# Substitutions in a minibinder against an anti-sigma factor antagonist

The target was the anti-sigma factor antagonist of Xylanibacillus composti.

Target sequence: MKQVKFQVRTEETEQKITIVAEGELDLSTAPKLTEVIGQSVGRTDKLLEMDLGALQYIDSTGLGVMISMLKERDRLNAGVAISNIPPKIKRLFDITGVSRFLGGSRQ

Starting binder sequence: QREIVDELFRESRRFVRRELGENPEAAEVFERMIDRAEERFDSGEISSASPFSFFLSLLRLLLLFLRQ

This is the structural model for those sequences.
Amino acid sequence: MKQVKFQVRTEETEQKITIVAEGELDLSTAPKLTEVIGQSVGRTDKLLEMDLGALQYIDSTGLGVMISMLKERDRLNAGVAISNIPPKIKRLFDITGVSRFLGGSRQ
Amino acid sequence: QREIVDELFRESRRFVRRELGENPEAAEVFERMIDRAEERFDSGEISSASPFSFFLSLLRLLLLFLRQ
Repeated sequence: MKQVKFQVRTEETEQKITIVAEGELDLSTAPKLTEVIGQSVGRTDKLLEMDLGALQYIDSTGLGVMISMLKERDRLNAGVAISNIPPKIKRLFDITGVSRFLGGSRQ
Repeated sequence: QREIVDELFRESRRFVRRELGENPEAAEVFERMIDRAEERFDSGEISSASPFSFFLSLLRLLLLFLRQ
């Protein structure tokens, strides 16, 4: 059975839209995440959450997509959150300085 | 044009090693990003336009790191 490289899906409730990212988010897979974000980022009536619980890896391209989403939601004055950041990913955020840009993610 | 991309990968590594040498954890993180991106580019899974997007994103992340 073929190993899953990257998957993204959307879950929606009346209160929020959750984008669930799984696997490796890099220059080859970031376009898929950009597409999914584009379908949701303008939904200002709901909180937009990105769940990183199953994320294995992220590079500068993936971080750029995530930061762009955060900036766009801020521009729209709409709620946004990054959740379930795995320890290895959190360490990468801390080392690169991305954690401070996220605002809502503190450890 | 591929030669330019190859040179950008090489120069990016050189820059990271030189500028982040005093922070080996950060250097390792950035070098891994460069290595993985080059691997994906060499495998043909991405278009020729995507490498430039990667380098721009990498530059922005480096500037974020260095301005702290």

All structures and outcomes were computational predictions, not laboratory measurements.

1. With p.Glu25Asp + p.Ala37Asn, the predicted association with the target deteriorated sharply. In the binder's second helix, Glu25 had formed a salt bridge with target Arg91 and rested against Ile95; the shorter aspartate lost the bridge and only grazed Ile95. Position 37 exchanged contact with target Leu27 for a hydrogen bond to Asp59. The starting design remained the running best.

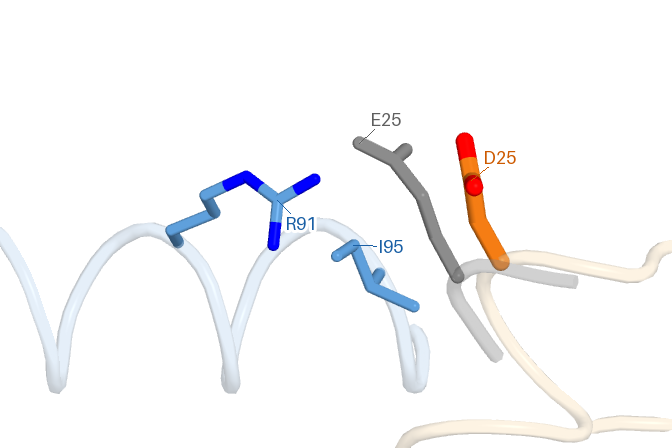
The p.Glu25Asp substitution beside target Arg91 and Ile95, with the old side chain gray, the new one orange and target residues blue. The close-ups each come from a single predicted structure, whose polar contacts are dashed; the description keeps to bonds found in a majority of the models.

2. If p.Val29Ala + p.Ser57Thr was made, binding was expected to be much poorer. Alanine largely withdrew from target Leu92 and Ile95, which valine had covered. In the third helix, Thr57 gained hydrogen bonds to target Ser60 and Thr61, but these apparently could not offset the lost hydrophobic contact.

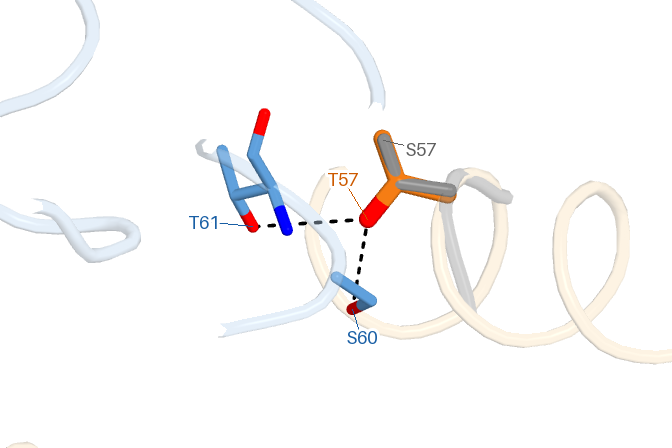
The p.Ser57Thr substitution beside target Ser60 and Thr61.

3. The p.Arg32Asp + p.Ile46Val candidate was a stronger predicted binder than the running best, and replaced it. Arg32 had leaned on target Tyr57, which aspartate scarcely reached. In a binder loop, Val46 kept isoleucine's contacts with target Leu27 and Ser28. These contacts did not explain the gain.

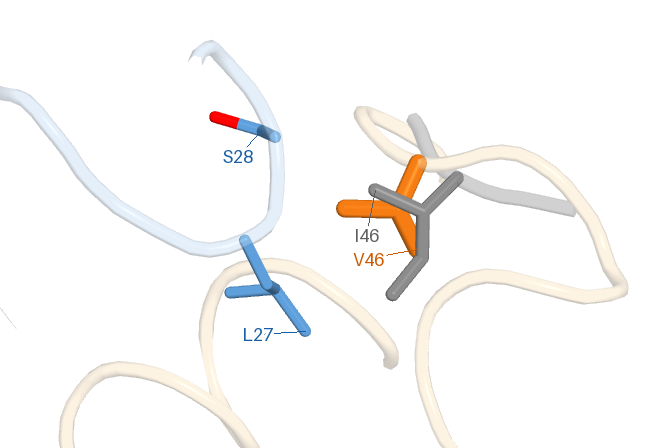
The p.Ile46Val substitution beside target Leu27 and Ser28.

4. Computed for p.Leu64Gln + p.Gln68Ser: weaker binding. Leu64 had lain against target Gly97, Val98, Arg100 and Phe101; glutamine retained only the Phe101 contact and a backbone hydrogen bond to Arg100. Ser68 lost the terminal residue's hydrogen bond to the backbone of target Ile95. Either loss could have mattered.

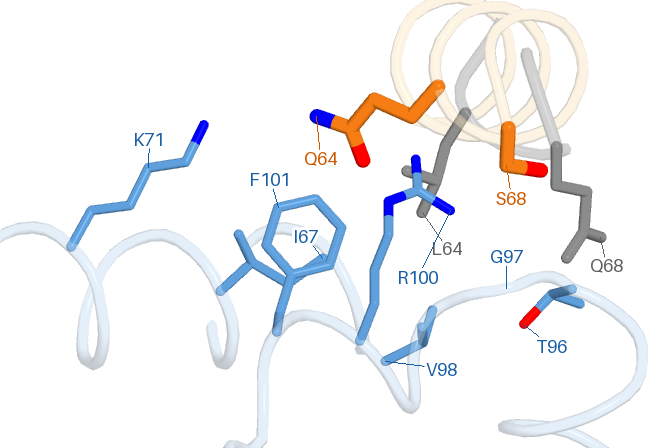
The p.Leu64Gln + p.Gln68Ser substitutions near target Gly97, Val98, Arg100 and Phe101.

5. Applying p.Leu61Phe + p.Leu64His yielded a looser predicted binder. Phe61 still met target Ser60 and Leu63, but exchanged Thr96 for Val98. His64 hydrogen-bonded to target Arg100 while giving up Gly97, Val98 and Phe101, suggesting that a polar contact was a poor replacement for leucine's nonpolar fit.

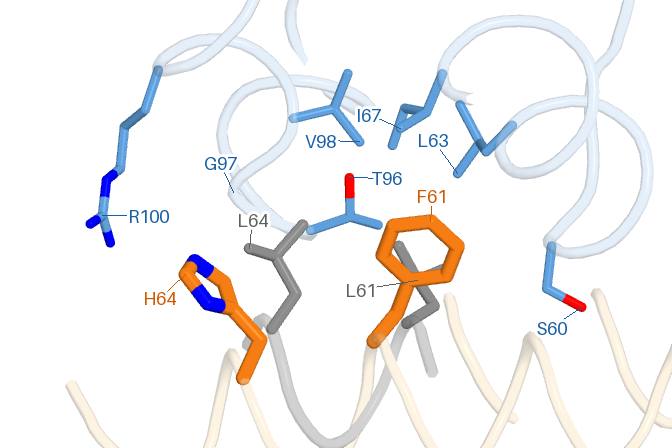
The p.Leu61Phe + p.Leu64His substitutions near target Ser60, Leu63, Thr96, Val98 and Arg100.

6. The change was p.Met33Val + p.Arg40Lys, and the modelled hold on the target was far looser. Met33 had spanned target Asp59, Ser60 and Leu92, while Arg40 had formed salt bridges with target Glu24 and Asp26. The candidate could not be placed reliably, so its new contacts were unknown.

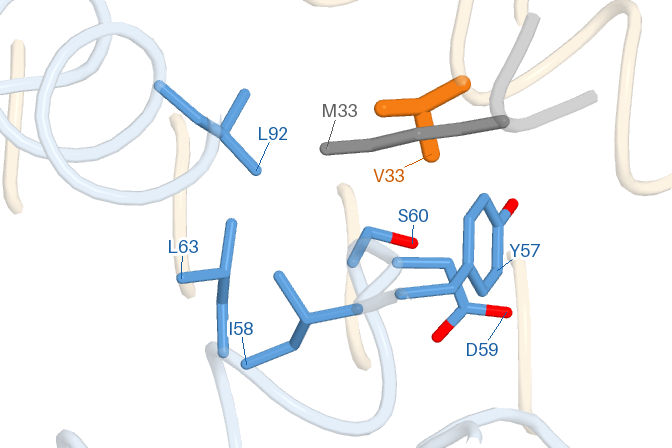
The p.Met33Val substitution near target Asp59, Ser60 and Leu92.

7. With p.Ser50Ile + p.Phe65Met, the computed association worsened greatly. Position 50, previously at the fringe of target Leu27, made no consistent contact. Position 65 left target Thr96 for Arg100 and Phe101. The binder shifted, its Phe55 replacing Phe54 against target Leu27, so Phe65 may have helped anchor the original arrangement.

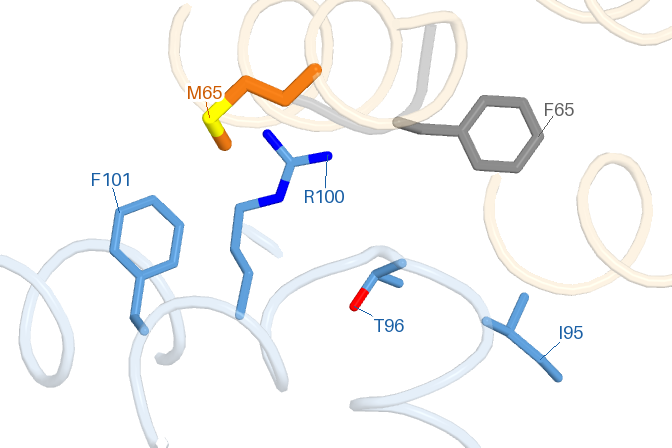
The p.Phe65Met substitution near target Ile95, Thr96, Arg100 and Phe101.

8. If p.Glu25Lys + p.Asp32Ala was introduced, much poorer binding was predicted. Lys25 lost the salt bridge to target Arg91 and most contact with Ile95; a positive charge was probably unwelcome near that arginine. Ala32, like aspartate, only brushed target Tyr57.

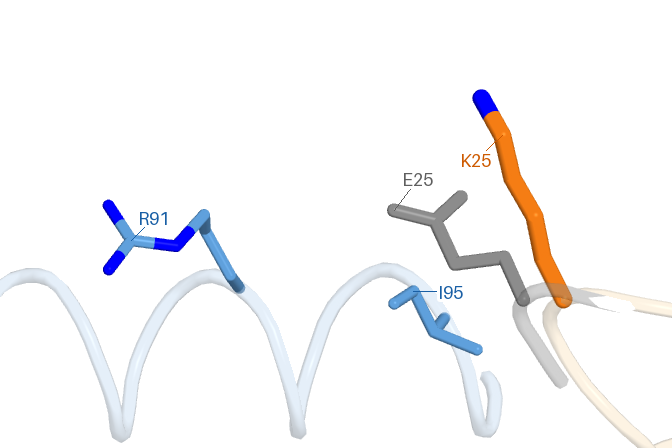
The p.Glu25Lys substitution beside target Arg91 and Ile95.

9. The p.Phe54Leu + p.Leu58Ile candidate was modelled as a far weaker binder than the running best. Phe54 had covered target Leu27 and Asp59, and Leu58 had met target Ser60 through packing and a backbone hydrogen bond. No dependable complex emerged; losing the ring or branching nearer the helix backbone might have spoiled the fit.

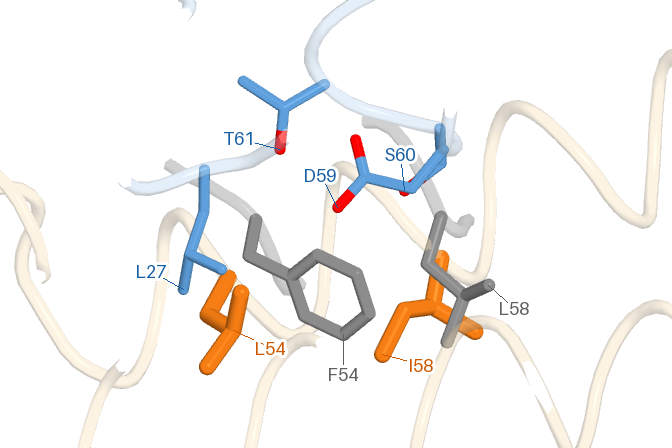
The p.Phe54Leu + p.Leu58Ile candidate overlaid on the earlier pose, with target Leu27, Asp59 and Ser60.

10. Computed for p.Leu58Tyr + p.Leu64His: much weaker binding. Tyr58 spread across target Ser60, Thr61 and Gly64 without leucine's backbone hydrogen bond, and His64 lost steady contact with the patch around target Val98. The binder moved, possibly to accommodate the bulky tyrosine, and its Phe54 left target Leu27.

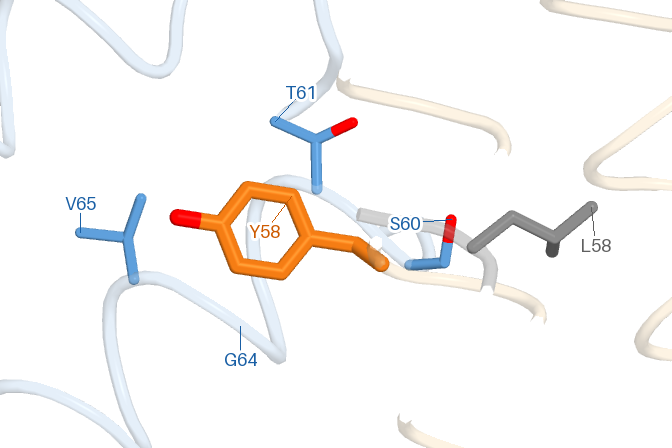
The p.Leu58Tyr substitution near target Ser60, Thr61 and Gly64, with the old binder overlaid on the new pose.

11. Applying p.Val29Ile + p.Arg40Lys yielded a tighter predicted binder, which became the running best. Ile29 kept valine's contacts with target Leu92 and Ile95, perhaps filling that hydrophobic surface better. Lys40 lost the salt bridge to target Glu24, kept Asp26 and Leu27, and hydrogen-bonded to Ser28. Lysine's acceptance here suggested that p.Met33Val had been the liability in candidate 6.

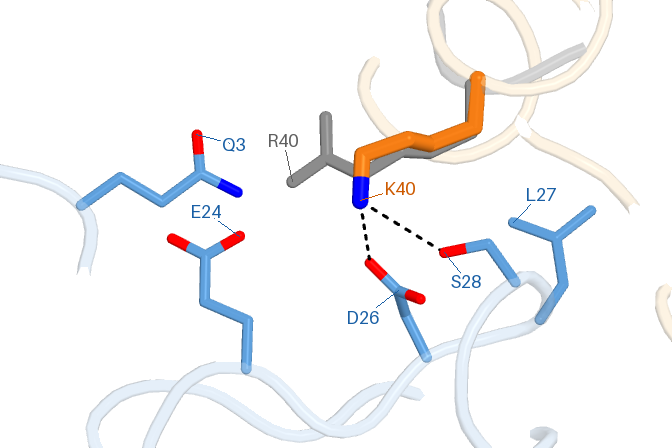
The p.Arg40Lys substitution near target Glu24, Asp26, Leu27 and Ser28.

12. The change was p.Ala37Ser + p.Leu61Val, and the predicted hold was much looser. Ser37 still met target Leu27, and Val61 still met target Ser60, Leu63 and Thr96, although binder Leu64 lost target Gly97 and Val98. The contacts only partly explained so large a decline.

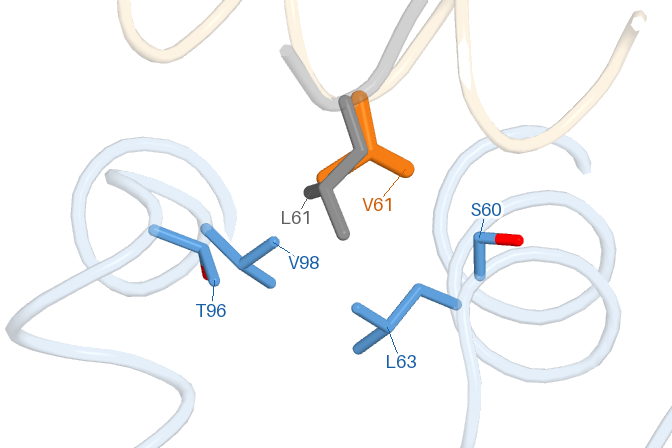
The p.Leu61Val substitution near target Ser60, Leu63, Thr96 and Val98.

13. With p.Ser57Arg + p.Leu64Tyr, the modelled association deteriorated steeply. Arg57 reached beyond target Ser60 to Thr61 and Gly64, while Tyr64 traded target Val98 for a hydrogen bond to Arg100. The larger side chains may have displaced their neighbors: binder Leu58 lost its hydrogen bond, and binder Leu61 parted from target Ser60 and Leu63.

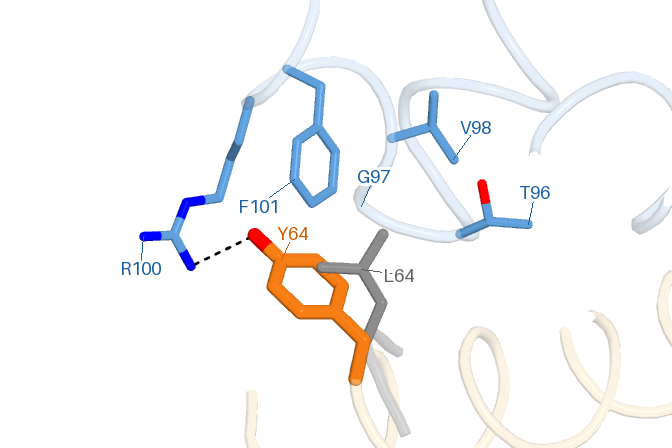
The p.Leu64Tyr substitution near target Gly97, Val98, Arg100 and Phe101.

14. If p.Met33Leu + p.Ala37Gln was made, binding was expected to be far poorer. No trustworthy placement was found. Leucine may have lacked methionine's flexible reach between target Asp59, Ser60 and Leu92, or glutamine may have crowded target Leu27 where alanine had fitted.

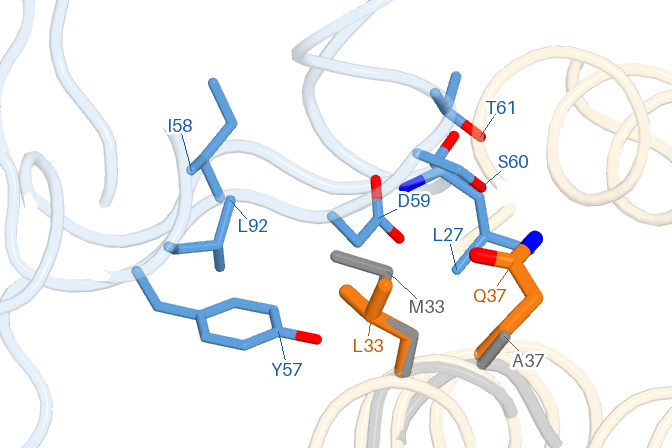
The p.Met33Leu + p.Ala37Gln candidate overlaid on the earlier pose, with target Leu27, Asp59, Ser60 and Leu92.

15. The p.Glu25Asp + p.Leu64Glu candidate was a weaker predicted binder than the running best. Asp25 kept the salt bridge to target Arg91 this time, but lost Ile95. Glu64 gained a salt bridge to target Arg100, but lost Gly97 and Val98. Charge pairing apparently did not compensate for the missing packing.

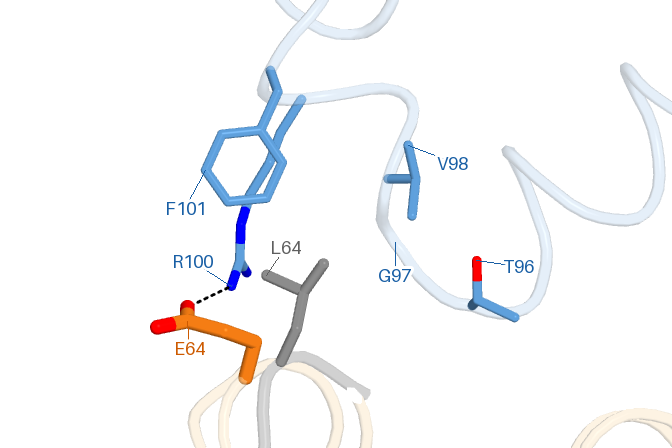
The p.Leu64Glu substitution near target Gly97, Val98, Arg100 and Phe101.

16. Computed for p.Ala37Arg + p.Phe54Leu: far weaker binding. Both original residues had touched target Leu27, and the candidate had no reliable bound arrangement. A long charged side chain, the missing aromatic ring, or both could have disrupted that hydrophobic cluster.

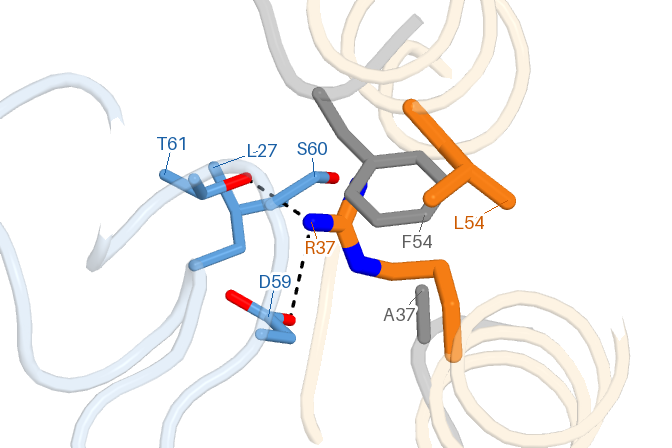
The p.Ala37Arg + p.Phe54Leu substitutions near target Leu27, Asp59, Ser60 and Thr61.

17. Applying p.Pro51Val + p.Ser57Leu yielded a tighter modelled binder, and both substitutions were carried forward. Leu57 added target Thr61 to serine's contact with Ser60. Val51 lightly touched target Leu27, whereas proline had made no steady contact. Binder Phe54 also gained target Asp59 and a backbone hydrogen bond to Ser60, suggesting a better-seated third helix.

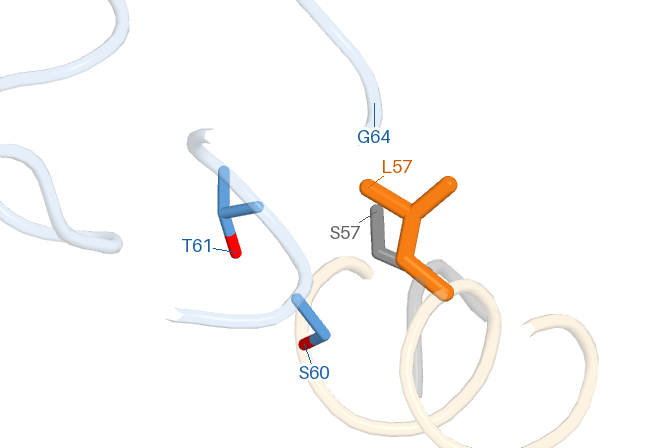
The p.Ser57Leu substitution beside target Ser60, Thr61 and Gly64.

18. The change was p.Glu25Leu + p.Leu57Ile, and the computed hold was looser. Uncharged Leu25 could not form a salt bridge with target Arg91 and hardly reached Ile95, a plausible cause. Ile57 preserved contact with target Ser60 and Thr61, though its different branching might also have contributed.

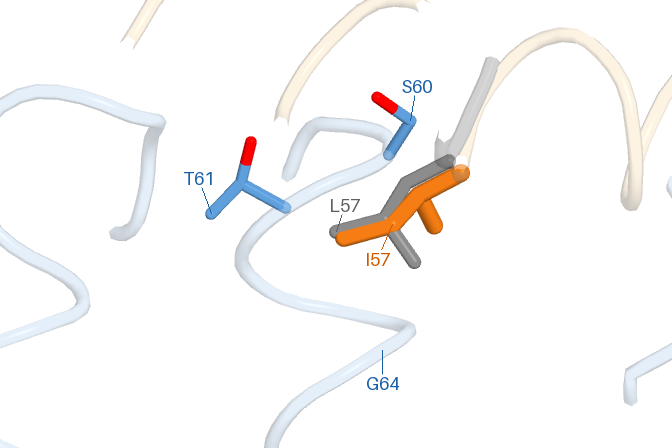
The p.Leu57Ile substitution beside target Ser60, Thr61 and Gly64.

19. With p.Ala26Ser + p.Leu61Ile, the predicted association deteriorated. Position 26 remained at the edge of target Ile95. Ile61 kept target Leu63 and Thr96 but lost Ser60, and binder Phe65 separated from target Thr96. Shape, as well as hydrophobicity, seemed to matter at position 61.

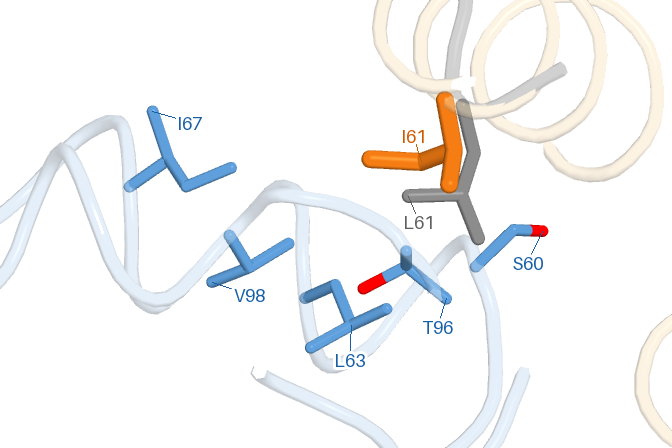
The p.Leu61Ile substitution near target Ser60, Leu63 and Thr96.

Candidate 17 was the best overall and was predicted to bind far better than the starting design. It carried p.Val29Ile + p.Arg32Asp + p.Arg40Lys + p.Ile46Val + p.Pro51Val + p.Ser57Leu.

Final binder sequence: QREIVDELFRESRRFVRRELGENPEAAEIFEDMIDRAEEKFDSGEVSSASVFSFFLLLLRLLLLFLRQ

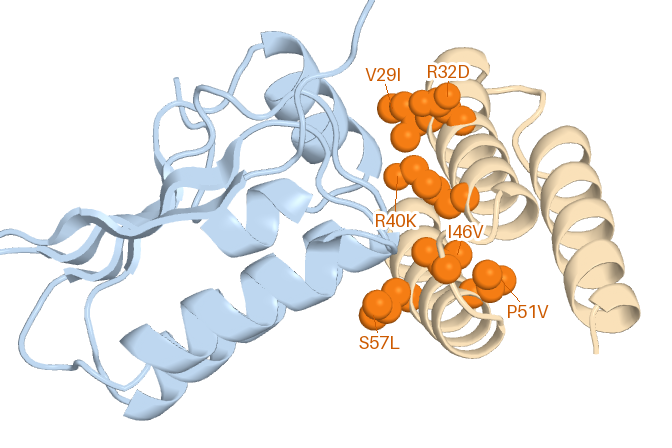
The final complex, with the target pale blue, the binder pale orange and side chains differing from the start as orange spheres.

Because substitutions came in pairs, preferences at single positions remained inferences. The predictions favored a closely fitted hydrophobic face across the binder's second and third helices: Ile29 against target Leu92 and Ile95; small Ala37 and aromatic Phe54 against target Leu27; flexible Met33 and leucines at 57, 58 and 61 around target Ser60; and Leu64 and Phe65 along the target stretch from Ile95 to Phe101. Around this face they favored complementary charges, pairing binder Glu25, Arg36 and Lys40 with target Arg91, Glu24 and Asp26, respectively.

The predictions disfavored candidates that shortened binder Glu25 or changed its charge, enlarged Ala37, replaced Met33, removed the rings at 54 or 65, or reshaped Leu58 or Leu61. They also disfavored those with polar replacements for Leu64, even when these offered the target a new hydrogen bond or salt bridge.